The target is the lysozyme inhibitor LprI-like N-terminal domain-containing protein from Stenotrophomonas.

Target sequence: MSRFVLLSAPLLLGLALPSLAQQPACNVDGSQLEMNQCAFEDLGRADAELNTAYKQILGSMKGQPVAAERLKTAQRLWVQLRDADLAAQFPLAEGQSAQVEYGSIYLLEYATAQAELTRQRTAYLRAHFLADVSR

Starting minibinder: SEIERRKENTFNELLGAIQKLTGYGEGDAVAAMYREAVRMYQAGKSLREILDRIEQMARENFTDPDVLARIEKSLARLRAALAQVLADEAAQGQ

None of these binders has been made or tested, and all structures and binding effects are computed predictions.

## Step 1: position 31

Q: What does A to F at position 31, in the binder's second helix, do?

A: It is expected to hurt badly. Alanine only grazes target F40, whereas phenylalanine lies against F40, L43, G44 and D47. The added contact doesn't explain the loss, though the ring may crowd the interface. The starting design remains the incumbent, the best so far.

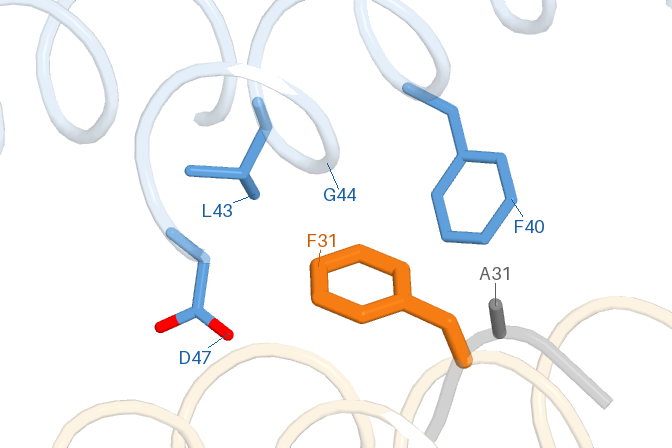
A to F at position 31, with the old side chain gray, the new one orange, and target F40, L43, G44 and D47 blue. In every panel, a dashed line is a polar contact in that particular model; the text follows the consensus of the predictions, so the two can differ.

## Step 2: position 19

Q: How does Q to S at position 19, in the first helix, fare?

A: It ranks far worse and is dropped. Both residues touch target F40 and make a backbone hydrogen bond with Q114, but serine no longer reaches L43. Binder Q42 also loses target L33. Serine is probably too short to fill this site.

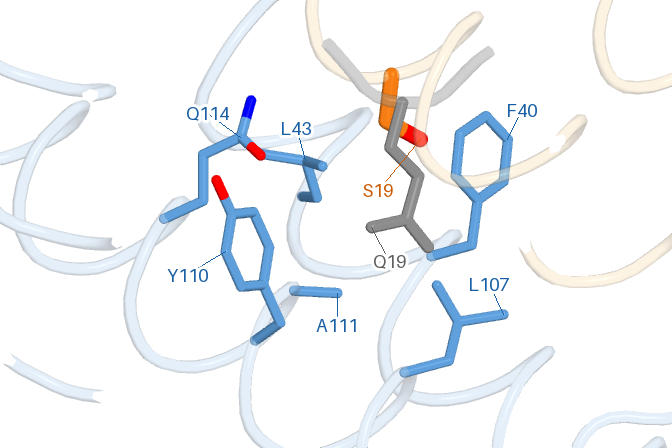
Q to S at position 19, with target F40, L43 and Q114.

## Step 3: position 23

Q: What about G to W at position 23, in the loop between those helices?

A: It is predicted to be harmless but no improvement, so glycine stays. Tryptophan keeps the backbone hydrogen bond with target D47 and adds packing against L50, N51, Y54, Q75 and V79. The loss of binder D64's salt bridge to target R76 may offset that.

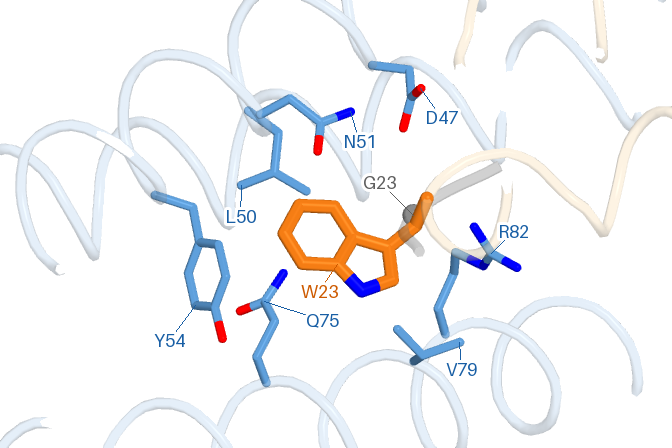
G to W at position 23, with target D47, L50, N51, Y54, Q75 and V79.

## Step 4: position 34

Q: What follows from Y to I at position 34, in the second helix?

A: This is expected to be a much weaker binder, and tyrosine stays. Both residues touch target F40, so the contacts alone give no explanation. A broad, flat ring may fit beside F40 better than a branched chain.

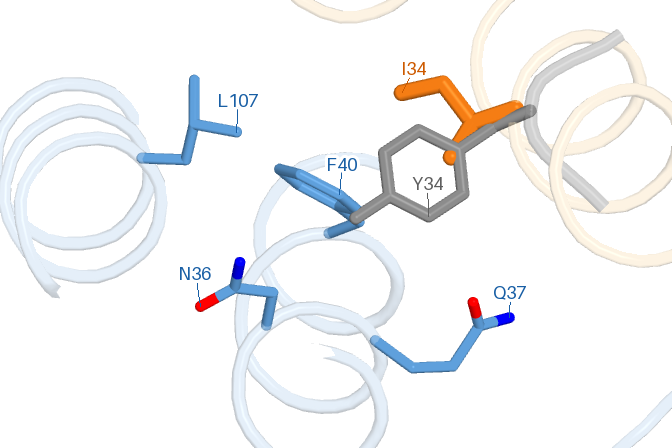
Y to I at position 34, with target N36, Q37, F40 and L107.

## Step 5: position 24

Q: How does Y to K at position 24, in the loop, compare?

A: It ranks better and becomes the incumbent. Tyrosine rests on target V79, while lysine forms a salt bridge with D83, despite the like charge of R82 nearby. The binder shifts: its N12 meets target Q99 and its E13 hydrogen-bonds to S97, while its Q19 loses L43 and Q114 and its K20 loses R82. The charge pair plausibly helps, but so may the new pose.

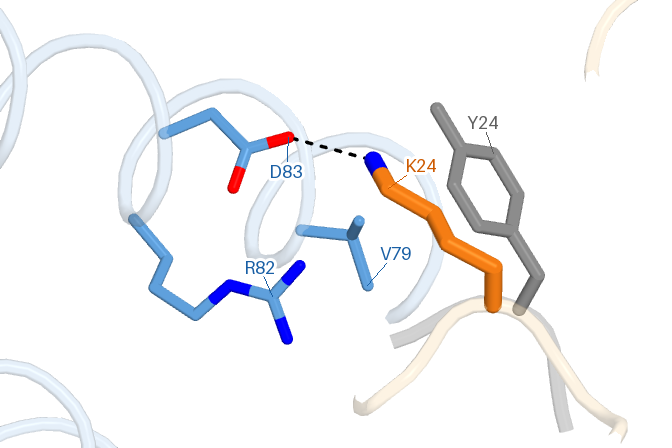
Y to K at position 24, with target V79, R82 and D83 and the old binder laid onto the new pose.

## Step 6: position 22

Q: With K24 in place, what does T to W at position 22, also in the loop, do?

A: The design ranks lower and is set aside. Threonine touches target L43 and D47; tryptophan adds F40 and G44, but the backbone hydrogen bond moves from Q114 to R82. Binder Q19 and K20 also lose their hydrogen bonds to the target's L107 backbone and Y106. The rigid ring seems to unsettle its neighbors.

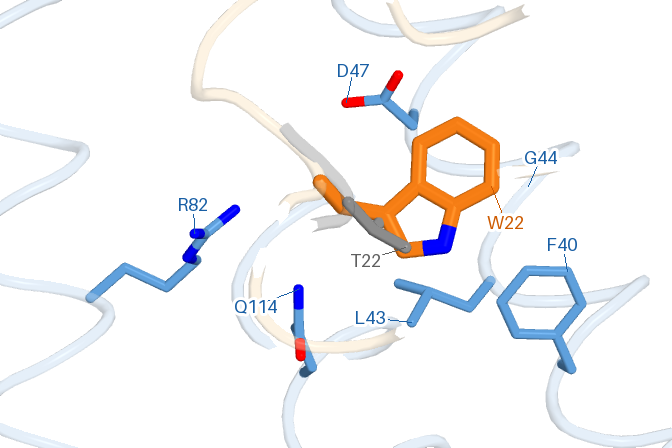
T to W at position 22, with target F40, L43, G44, D47, R82 and Q114.

## Step 7: position 19

Q: How does Q to W at position 19 turn out?

A: It is predicted to be very harmful, and is discarded. In the incumbent, glutamine touches target F40 and A111 and hydrogen-bonds to the L107 backbone. Tryptophan instead lies on F40, L43 and G44, with a backbone bond to Q114. The pose shifts and binder K20 and T22 lose hydrogen bonds, suggesting too much bulk.

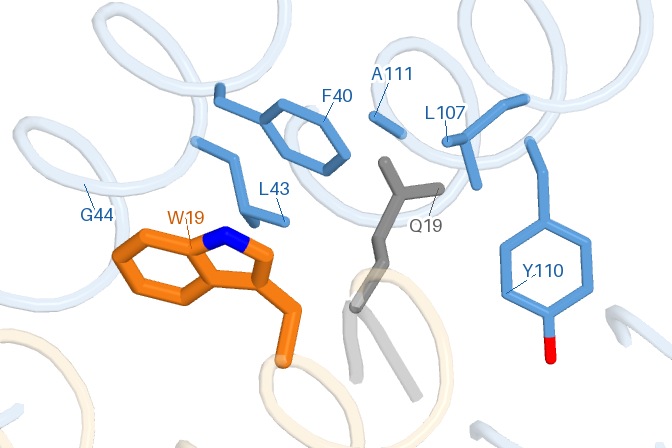
Q to W at position 19, with target F40, L43, G44, L107 and A111.

## Step 8: position 35

Q: What happens with R to H at position 35, in the second helix?

A: It ranks far lower, so arginine stays. Arginine hydrogen-bonds to target Q23, but with histidine the binder cannot be placed reliably, leaving no contacts to compare. Arginine's reach or positive charge may matter.

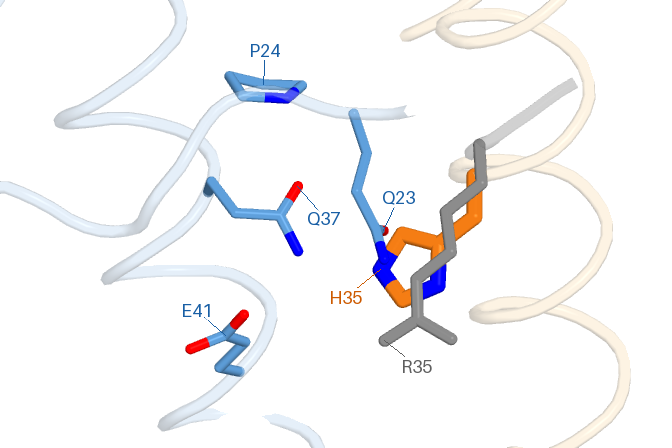
R to H at position 35, with target Q23, P24, Q37 and E41.

## Step 9: position 34

Q: And Y to H at position 34?

A: The edit is expected to hurt greatly and is not kept. Tyrosine now covers target Q37 and F40, histidine only F40, and binder K20 loses its bond to target Y106. Together with isoleucine, this suggests the site needs tyrosine's size, since a smaller ring does not suffice.

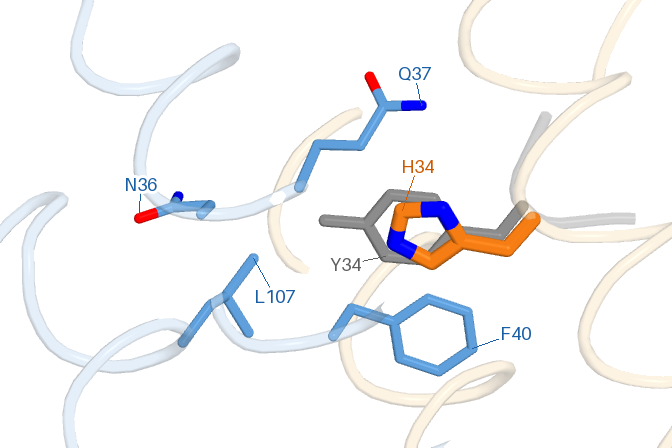
Y to H at position 34, with target N36, Q37, F40 and L107.

## Step 10: position 22

Q: What comes of T to M at position 22?

A: This is expected to be a stronger binder, and it becomes the incumbent. Methionine extends threonine's contacts with target L43 and D47 to F40 and G44. Tryptophan reached these too, but methionine keeps the backbone bond with Q114, probably because its flexible chain adapts to the surface. Binder G23 also gains a backbone bond with target R82, and binder A31 settles against F40.

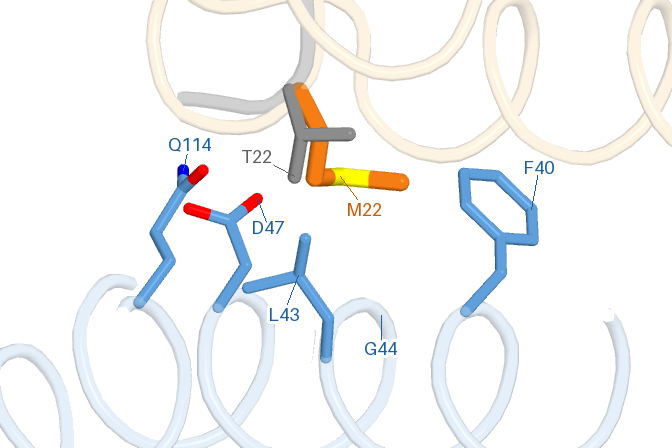
T to M at position 22, with target F40, L43, G44, D47 and Q114.

## Step 11: position 41

Q: With K24 and M22 carried forward, what does Y to H at position 41, in the second helix, do?

A: The ranking hardly moves, and tyrosine stays. Tyrosine sits against target L33, which histidine only brushes, so this contact appears to contribute little.

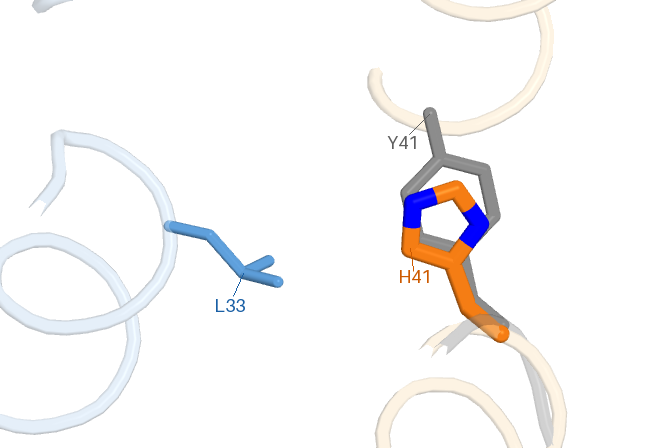
Y to H at position 41, with target L33 and the old binder laid onto the new pose.

## Step 12: position 16

Q: How about G to A at position 16, in the first helix?

A: It is predicted to be neutral and is not adopted. Glycine skims target L107, and alanine skims both Y106 and L107. Binder N12 and K20 gain some packing, but the methyl group seems merely tolerated.

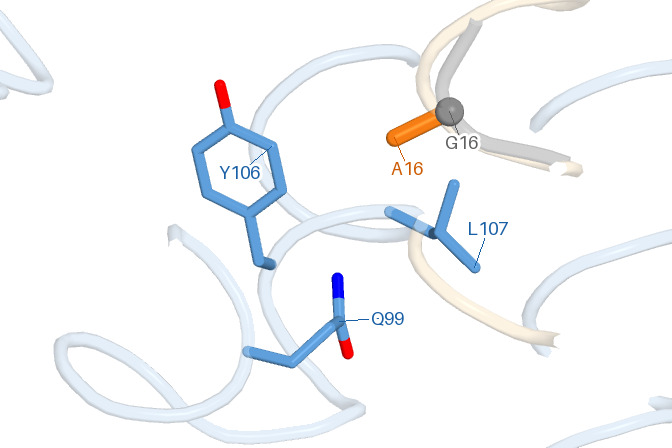
G to A at position 16, with target Q99, Y106 and L107.

## Step 13: position 41

Q: Where does Y to W at position 41 land?

A: It ranks about level with the incumbent, which stands. Tryptophan, like histidine, loosens tyrosine's contact with target L33. Ring size seems unimportant here.

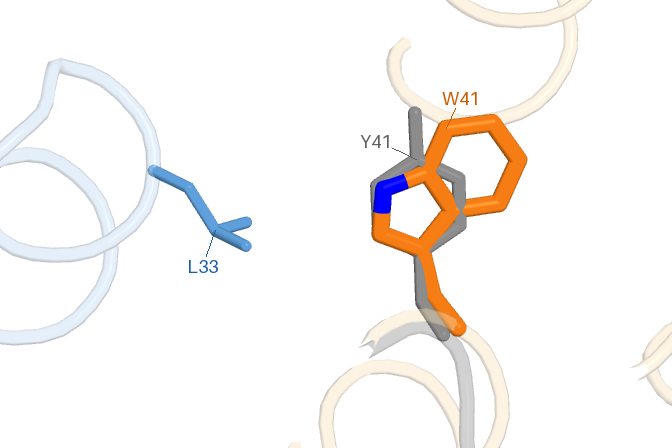
Y to W at position 41, with target L33.

## Step 14: position 20

Q: What is the effect of K to Q at position 20, in the first helix?

A: The edit is predicted to be harmless, with no gain, so lysine remains. Both residues lie against target Y110, and the hydrogen bond switches from Y106 to Y110. A long polar side chain appears sufficient, charged or not.

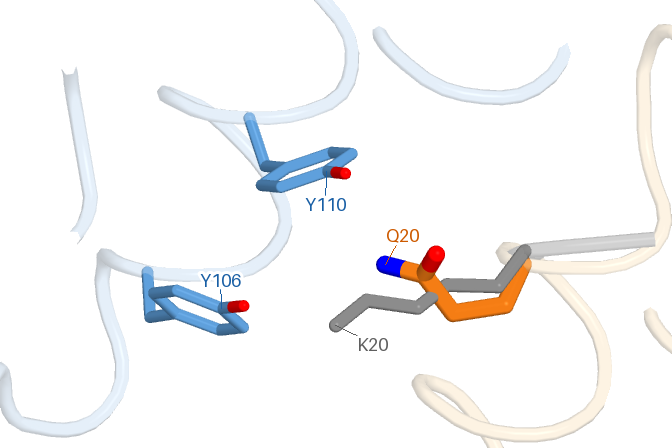
K to Q at position 20, with target Y106 and Y110.

## Step 15: position 22

Q: How does M to L at position 22 fare?

A: It ranks worse, and methionine stays. Leucine keeps target F40, L43 and D47 but misses G44. As with tryptophan, the backbone bond moves from Q114 to R82, and binder Q19 and K20 lose their bonds to target L107 and Y106. Hydrophobicity alone seems insufficient; methionine's long, unbranched shape probably matters.

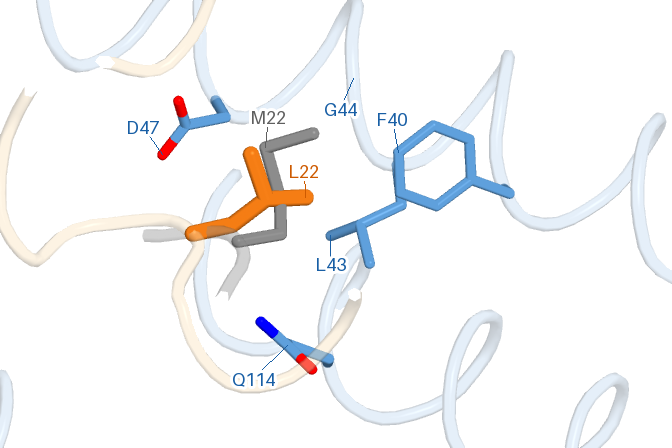
M to L at position 22, with target F40, L43, G44, D47 and Q114.

## Step 16: position 11

Q: What about F to L at position 11, in the first helix?

A: It ranks much the same and is left out. Either residue makes only glancing contact with target L33. Binder L15 loses target L107, at no evident cost.

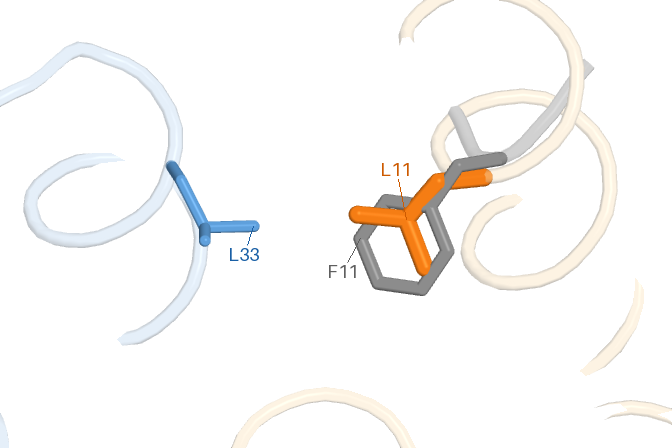
F to L at position 11, with target L33.

## Step 17: position 19

Q: What does Q to F at position 19 do?

A: A much weaker binder is expected, so glutamine stays. Phenylalanine keeps target F40 and A111 and also packs against L43, L107 and Y110, but cannot donate glutamine's hydrogen bond to the L107 backbone. Binder L15 and A31 lose their packing too. With serine and tryptophan, this points to a site suited to a long, slim, polar side chain.

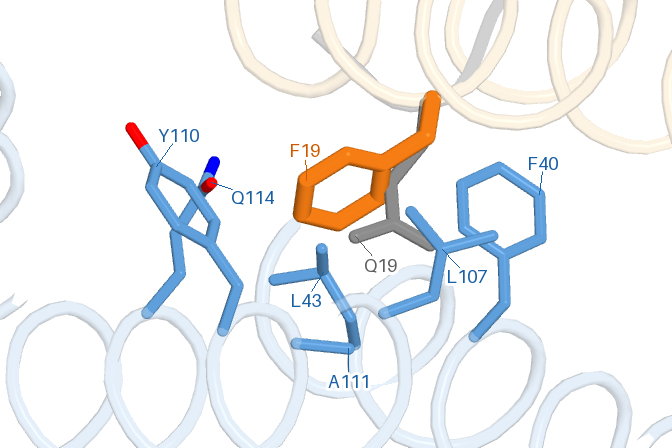
Q to F at position 19, with target F40, L43, L107, Y110, A111 and Q114.

## The resulting design

The best design carries Y to K at position 24 and T to M at position 22. It ranks far higher than the start, and its interface is predicted with confidence.

Final sequence: SEIERRKENTFNELLGAIQKLMGKGEGDAVAAMYREAVRMYQAGKSLREILDRIEQMARENFTDPDVLARIEKSLARLRAALAQVLADEAAQGQ

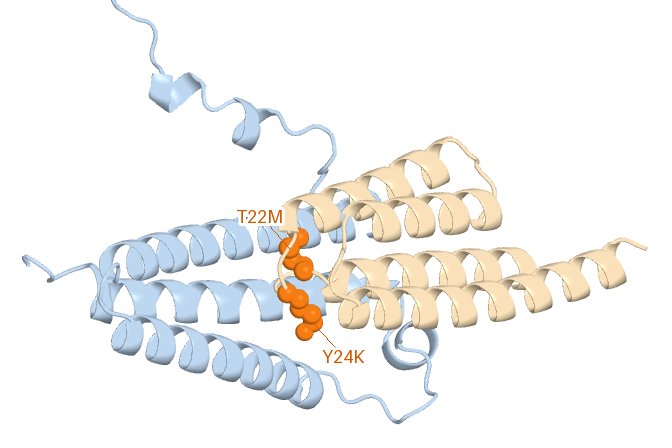
The final complex, with the target pale blue, the binder pale orange, and side chains that differ from the start as orange spheres.

## What the target wants

The predictions favor a binder gathered around target F40. Binder position 19 needs glutamine's reach and shape, which let it hydrogen-bond to the target's L107 backbone. Position 22 favors flexible methionine across target F40, L43, G44 and D47, and position 34 favors tyrosine over Q37 and F40. At the charged flanks, binder K24 pairs with target D83, and binder R35, in the final model, with target E41.

Binder positions 11, 16, 20, 23 and 41 tolerate the replacements tried, without predicted benefit. The predictions argue against serine or large rings at 19, tryptophan or leucine at 22, phenylalanine at 31, isoleucine or histidine at 34, and histidine at 35. Extra packing alone is a poor guide here, especially when it displaces neighboring hydrogen bonds.